# Antibody swaps against a HicA family toxin

The target is a type II toxin-antitoxin system HicA family toxin from Candidatus Daviesbacteria.

Target sequence: MPKIYTPKQVLSKFKKLGFVEDRQSGSHKILFHPQTQARAVIPVHIKELPKGTFAAILRESKITKKEFERV

Starting antibody Fv, numbered sequentially along each chain: VH: QVQLVQSGAEVKKPGSSVKVSCKASGGSISNVITSWVRQAPGQGLEWMGGISAILGVVNYAQKFQGRVTITADESTSTAYMELSSLRSEDTAVYYCARGDEGIENHYLGFGVWGQGTLVTVSS VL: AIRMTQSPSSVSASVGDRVTITCRASQGIRKRLAWYQQKPGRAPKLLISTASNLQSGVPSRFSGGGSGRGFTLTISSLQLEDFATYYCQQSNSKVLTFGQGTKVEIK

Nothing here is measured; every structure and every effect on binding is a prediction.

## Mutant 1

If heavy-chain N to T at position 31, heavy-chain E to P at 104 and light-chain R to Y at 32 were the only differences from the starting design, would predicted binding remain the same?

No, it would increase, and this mutant becomes the parent. Light-chain R32 forms a salt bridge with target D22 and packs against target F32. The tyrosine hydrogen-bonds to D22, keeps F32 and adds target V20, so an aromatic ring with a polar tip may suit this mixed surface. Heavy-chain T31 loosens the contact with target K16, and position 104 has no steady contact either way. No swap can be credited alone.

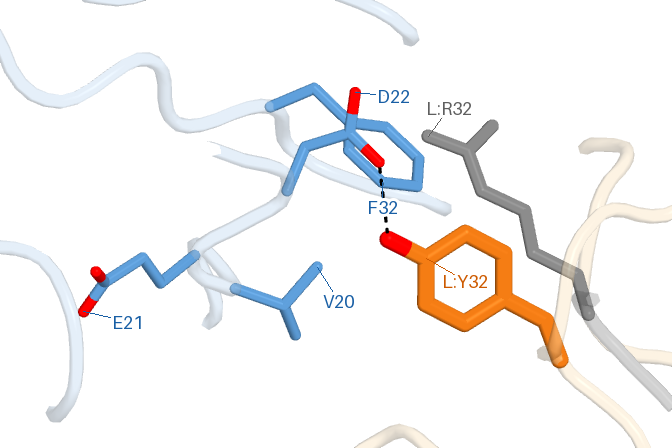
Light-chain R to Y at 32 near target V20, E21, D22 and F32, with the old side chain gray, the new one orange and target residues blue. The close-ups each come from a single predicted structure, whose polar contacts are dashed; the discussion ignores those that don't recur across predictions.

## Mutant 2

True or false: heavy-chain T to N at 31, heavy-chain S to D at 52 and light-chain R to K at 30 favor predicted binding over the parent.

False; they strongly disfavor it, and no reliable pose emerges. In the parent, light-chain R30 pairs with target D22, a role lysine could also fill. Heavy-chain N31 merely restores the starting residue. Suspicion falls on heavy-chain D52, which may bury a charge beside target Q35.

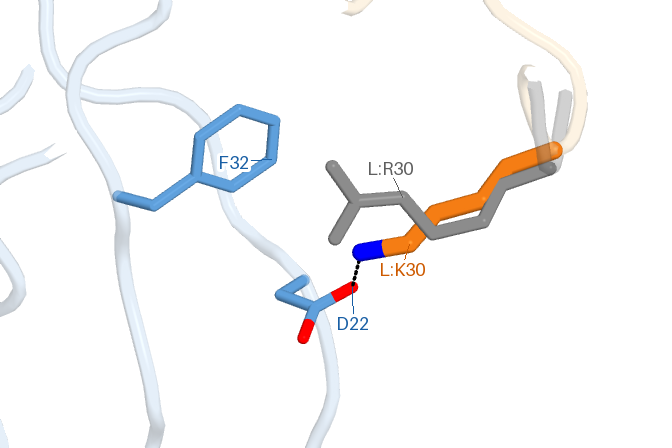
Light-chain R to K at 30, with target D22 and F32.

## Mutant 3

Do heavy-chain I to V at 54, heavy-chain Y to E at 107 and light-chain K to A at 94 compromise predicted binding?

Yes, they do, and the binder's placement becomes uncertain. In the parent, heavy-chain I54 packs against target L17 and R70, heavy-chain Y107 against target L17 and G18, and light-chain K94 against target Q35. All three replacements are smaller, so lost packing is a plausible cause.

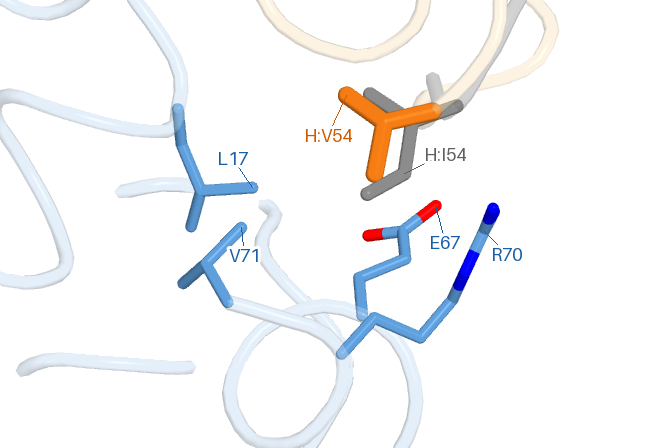
Heavy-chain I to V at 54, with target L17, E67, R70 and V71.

## Mutant 4

Say whether heavy-chain I to L at 54 and Y to P at 107 raise predicted binding.

They don't; they lower it. Leucine keeps target R70 but loses target L17. Proline touches target P34 but gives up tyrosine's packing on target L17 and G18 and its hydrogen bond to the L17 backbone. Releasing L17 at both positions may be the cost, and heavy-chain G50 also loses its backbone hydrogen bond to target Q35.

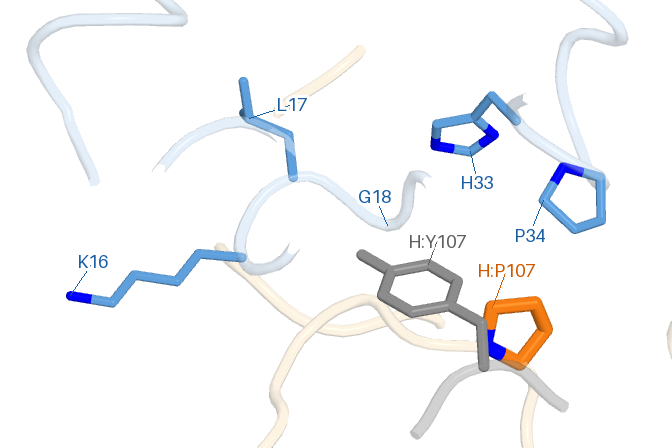
Heavy-chain Y to P at 107, with target L17, G18 and P34.

## Mutant 5

May I ask whether heavy-chain N to L at 59, heavy-chain Y to I at 107 and light-chain Y to K at 32 are bad news for predicted binding?

Yes, very bad news, with no dependable model of the complex. In the parent, heavy-chain N59 and Y107 hydrogen-bond to the backbone of target Q35 and L17, respectively, which leucine and isoleucine side chains cannot do. Lysine also removes the light-chain ring lying against target V20 and F32. Any of these could matter.

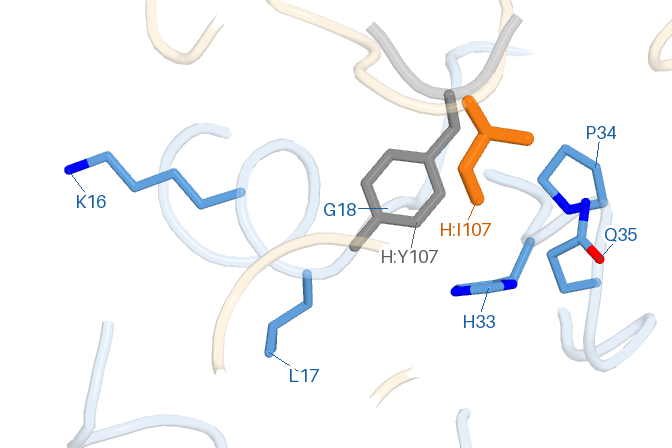
Heavy-chain Y to I at 107, with target L17, G18 and P34.

## Mutant 6

If heavy-chain Y to P at 107 and light-chain V to L at 95 were the only differences from the parent, would predicted binding remain the same?

No, it would increase, making this the new parent. Proline trades tyrosine's hold on target L17 for packing against target G18 and V20, while heavy-chain S52 regains a backbone hydrogen bond to target Q35. Light-chain position 95 has no steady contact before or after. The same proline appears in mutant 4, so its value seems to depend on context, perhaps on heavy-chain I54 still covering L17.

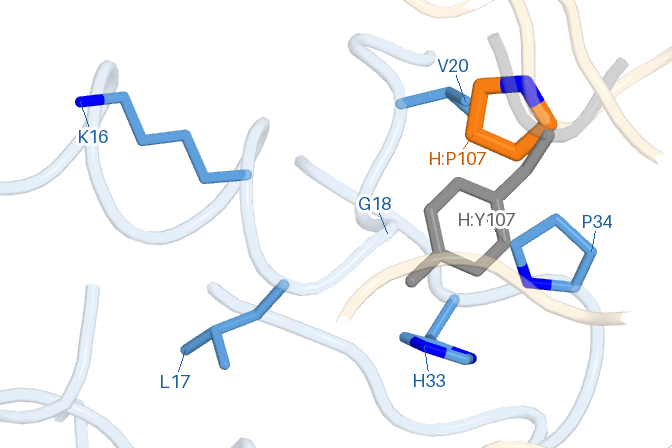
Heavy-chain Y to P at 107, with target L17, G18 and V20.

## Mutant 7

True or false: heavy-chain T to S at 31, I to G at 51 and L to V at 55 favor predicted binding.

False; they disfavor it greatly, and the pose is unresolved. The parent's heavy-chain L55, in CDR-H2, packs against target H33, I63 and E67, and valine may be too short to reach them. The other two positions only graze the target, though glycine at 51 could loosen the loop.

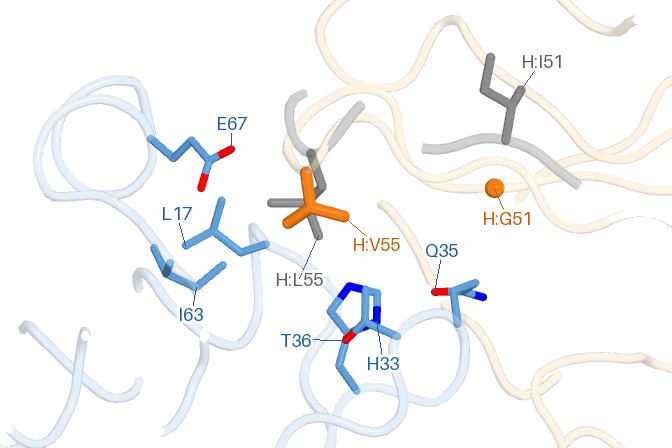
Heavy-chain L to V at 55 and I to G at 51, with target H33, Q35, I63 and E67.

## Mutant 8

Do heavy-chain L to N at 108, light-chain R to L at 30 and light-chain S to R at 93 compromise predicted binding?

Yes, severely. Heavy-chain L108 packs against the nonpolar target V20 and P34, whereas asparagine finds no lasting contact. Light-chain L30 cannot keep the salt bridge to target D22, and position 93 stays peripheral. Light-chain Y32 also loses its hydrogen bond to D22, and heavy-chain S52 and N59 lose theirs to target Q35. Both polar and nonpolar pairings appear to suffer.

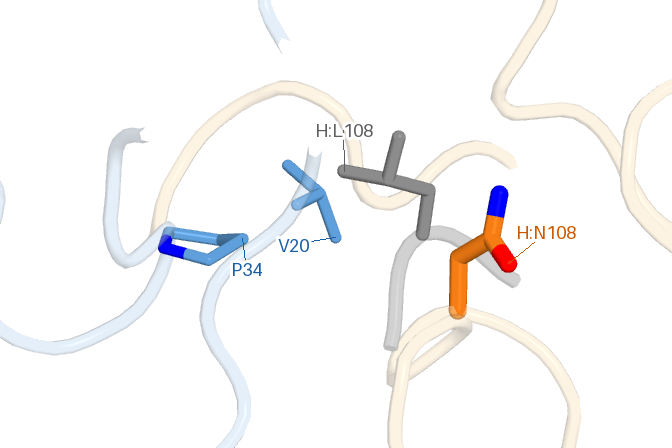
Heavy-chain L to N at 108, with target V20 and P34.

## Mutant 9

Say whether heavy-chain S to T at 30, light-chain R to K at 30 and light-chain L to R at 96 raise predicted binding.

They do, and all three pass into the new parent. Light-chain K30 keeps the salt bridge to target D22, although it sits near the like charge of target R23. Heavy-chain T30 brushes target R70 as serine did, and light-chain R96 now just reaches target P34. Elsewhere, heavy-chain P107 adds packing on P34 and light-chain K94 on target Q37, while heavy-chain S52 loses its hydrogen bond to target Q35. The gain may be indirect; the contacts do not settle it.

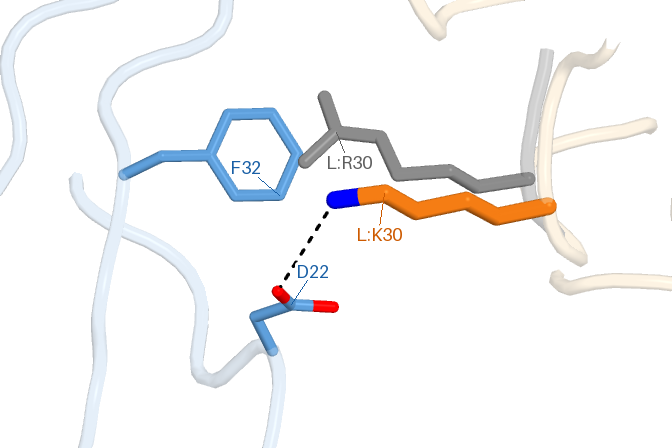
Light-chain R to K at 30, with target D22 and F32.

## Mutant 10

May I ask whether heavy-chain I to L at 51, S to A at 52 and P to F at 107 are bad news for predicted binding?

Yes, very bad news. Phenylalanine keeps proline's contacts with target G18 and V20 but loses target P34, and heavy-chain I33 comes off target H33. Heavy-chain A52 gains packing on target Q35, while position 51 still hardly touches it. These modest changes do not fully explain the drop, though losing proline's rigidity may reshape CDR-H3.

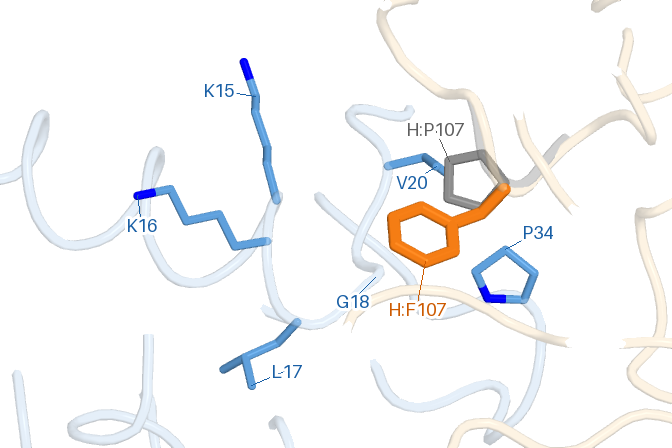
Heavy-chain P to F at 107, with target G18, V20 and P34.

## Mutant 11

If heavy-chain I to N at 33, I to N at 51 and L to N at 55 were the only differences from the parent, would predicted binding remain the same?

No, it would decrease sharply, leaving no trustworthy pose. The parent's heavy-chain I33 packs against target H33 and Q35, and heavy-chain L55 against target H33, I63 and E67; position 51 is marginal. Polar amides probably make poor substitutes in this hydrophobic cluster.

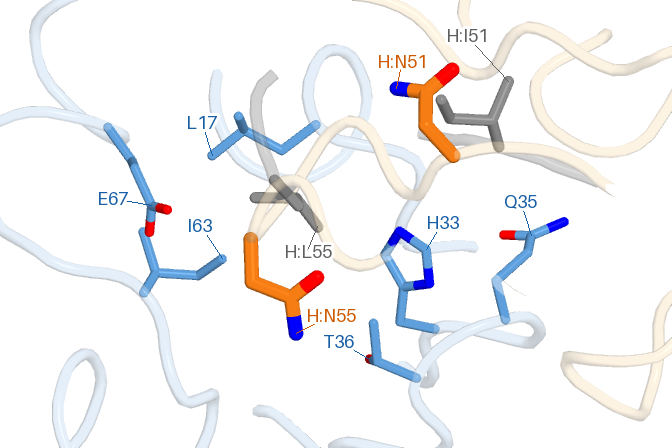
Heavy-chain L to N at 55 and I to N at 51, with target H33, Q35, I63 and E67.

## Mutant 12

True or false: heavy-chain V to I at 57, light-chain Y to R at 32 and light-chain N to Q at 92 favor predicted binding.

False; they strongly disfavor it. Heavy-chain I57 holds target Q35 as valine did but loses target T36, and nearby N59 loses its hydrogen bond to the Q35 backbone. The extra carbon may crowd this loop. Light-chain R32 turns the hydrogen bond with target D22 into a salt bridge, and light-chain Q92 keeps the backbone bond to target Q37, but that does not rescue the mutant.

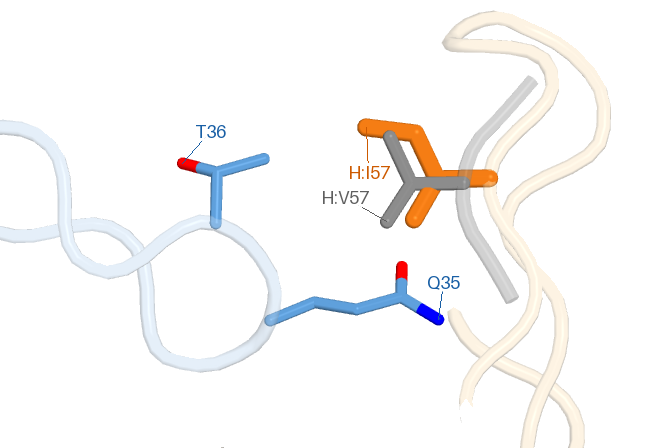
Heavy-chain V to I at 57, with target Q35 and T36.

## Mutant 13

Do heavy-chain G to N at 102 and light-chain N to S at 92 compromise predicted binding?

No, the mutant roughly matches the parent, which stays in place. Heavy-chain position 102 has no steady target contact with either residue. Light-chain position 92 keeps its backbone hydrogen bond to target Q37, which probably explains why its side chain can change.

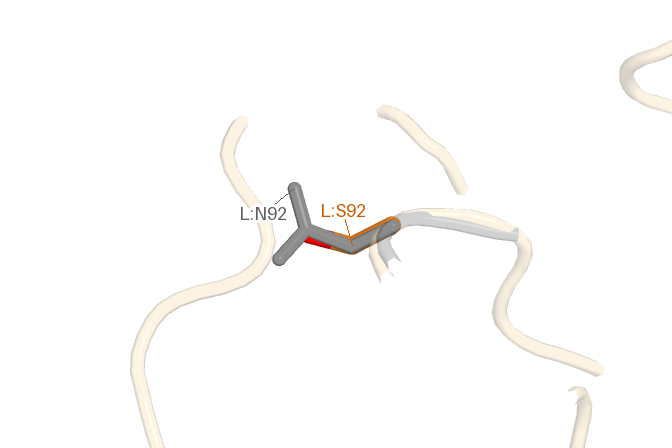
Light-chain N to S at 92, with no target residue close enough to be drawn.

## Mutant 14

Say whether heavy-chain V to I at 57, heavy-chain P to Y at 107 and light-chain Y to R at 32 raise predicted binding.

They don't; they lower it greatly. Heavy-chain Y107 keeps target G18 and P34 but loses target V20. As in mutant 12, light-chain R32 pairs with target D22, heavy-chain I57 loses target T36, and heavy-chain N59 releases target Q35. The repetition casts doubt on the two shared swaps without separating them.

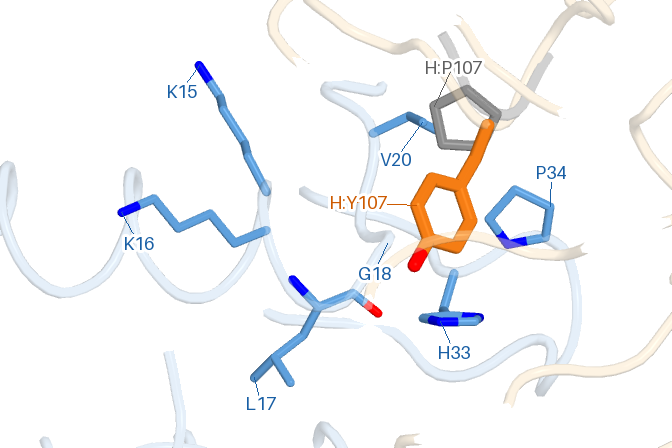
Heavy-chain P to Y at 107, with target G18, V20 and P34.

## Mutant 15

May I ask whether heavy-chain T to Y at 30, S to I at 52 and L to P at 108 are bad news for predicted binding?

Yes, very bad news, and the binder cannot be placed with confidence. The parent's heavy-chain L108 packs against target V20, and a second consecutive proline may distort that loop. Heavy-chain T30 and S52 only skim target R70 and Q35, respectively, but larger residues might not fit there.

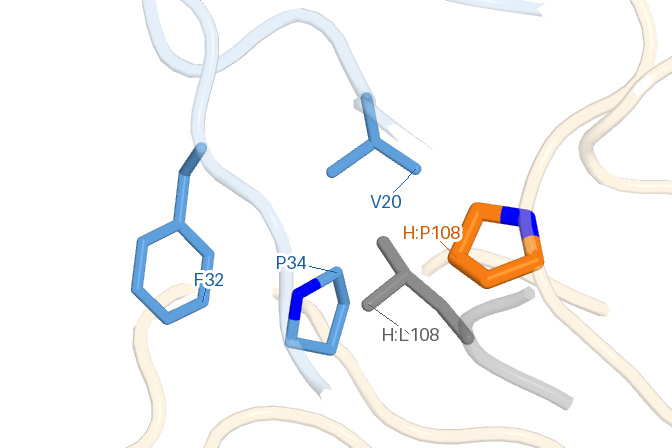
Heavy-chain L to P at 108, with target V20, F32 and P34.

## Mutant 16

If heavy-chain N to D at 59, light-chain K to Q at 30 and light-chain Y to D at 32 were the only differences from the parent, would predicted binding remain the same?

No, it would fall steeply, with no settled pose. Both light-chain positions engage target D22 in the parent. Glutamine removes the attracting charge, and aspartate likely repels D22. Heavy-chain D59 also lacks the amide that can donate a hydrogen bond to the backbone of target Q35.

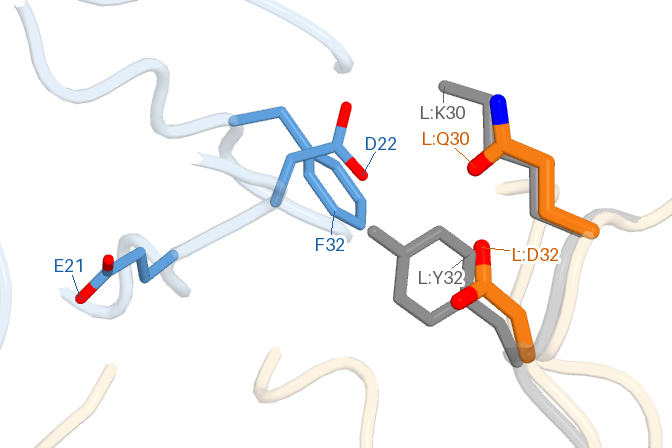
Light-chain Y to D at 32 and K to Q at 30, laid onto the parent's pose near target E21, D22 and F32.

## Mutant 17

True or false: heavy-chain S to L at 52 and V to Y at 58 favor predicted binding.

False; they disfavor it. Both original residues lightly touch target Q35. Leucine instead grazes target L17 and H33, and tyrosine makes no stable contact. Heavy-chain V57 and N59 lose their hydrogen bonds to Q35, and heavy-chain I33 loses target H33, suggesting that added bulk displaces CDR-H2.

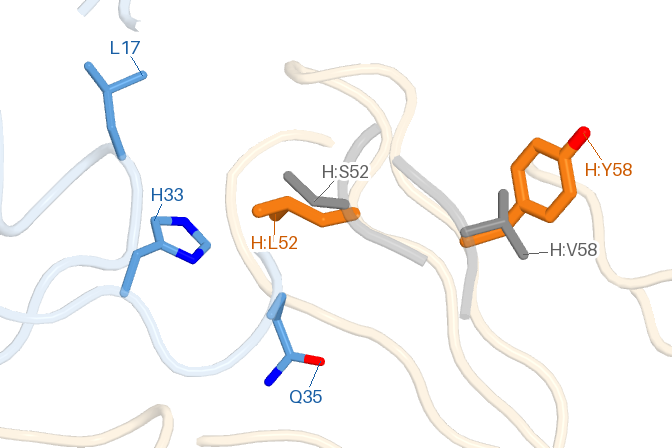
Heavy-chain S to L at 52 and V to Y at 58, with target L17, H33 and Q35.

## Mutant 18

Do heavy-chain L to D at 55 and light-chain K to R at 30 compromise predicted binding?

Yes, heavily, and no convincing pose results. Light-chain R30 pairs with target D22 in earlier parents, as lysine does now, so heavy-chain D55 is the likelier cause. It replaces leucine's packing on target H33, I63 and E67 with a negative charge close to the acidic E67.

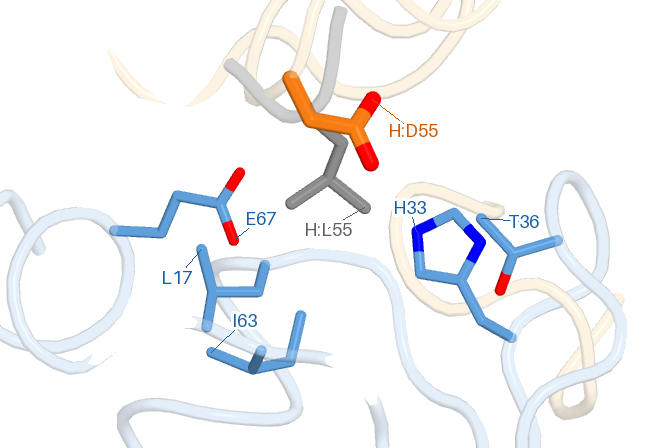
Heavy-chain L to D at 55, laid onto the parent's pose near target H33, I63 and E67.

## What does this target want from a binder?

The best design is mutant 9, which carries the swaps of mutants 1, 6 and 9. Its predicted binding is far better than the start's, and its modelled interface is moderately confident.

Final sequence: VH: QVQLVQSGAEVKKPGSSVKVSCKASGGSITTVITSWVRQAPGQGLEWMGGISAILGVVNYAQKFQGRVTITADESTSTAYMELSSLRSEDTAVYYCARGDEGIPNHPLGFGVWGQGTLVTVSS VL: AIRMTQSPSSVSASVGDRVTITCRASQGIKKYLAWYQQKPGRAPKLLISTASNLQSGVPSRFSGGGSGRGFTLTISSLQLEDFATYYCQQSNSKLRTFGQGTKVEIK

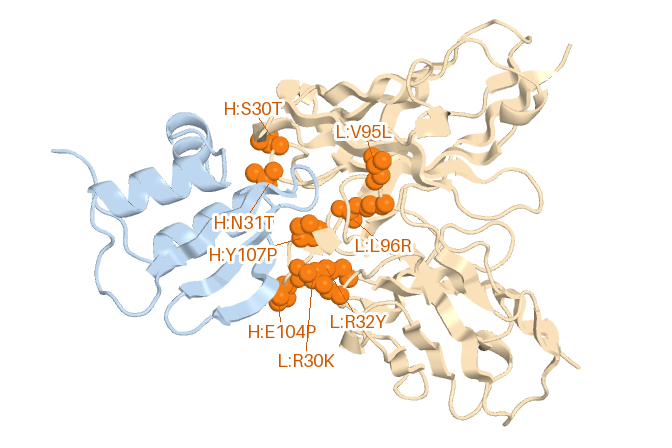
The whole final complex, with the target pale blue, the binder pale orange and side chains that differ from the start as orange spheres.

The predictions favor hydrophobic heavy-chain I33, I54 and L55 against target L17, H33 and I63, with heavy-chain E74 pairing with target R70. Heavy-chain G50, V57 and N59 hydrogen-bond with target Q35, and a small residue at 52 seems to leave them room. Nonpolar heavy-chain P107 and L108 cover target G18, V20 and P34.

On the light chain, they favor a positive charge at 30 for target D22 and tyrosine at 32 for both D22 and target F32. Light-chain position 92 holds target Q37 through the backbone and tolerates serine.

They disfavor shorter or polar residues at heavy-chain 55, added bulk at heavy-chain 52, 57 and 58, loss of leucine at heavy-chain 108, and acidic residues facing target D22 or E67. Every mutant combines swaps, so these preferences are inferences.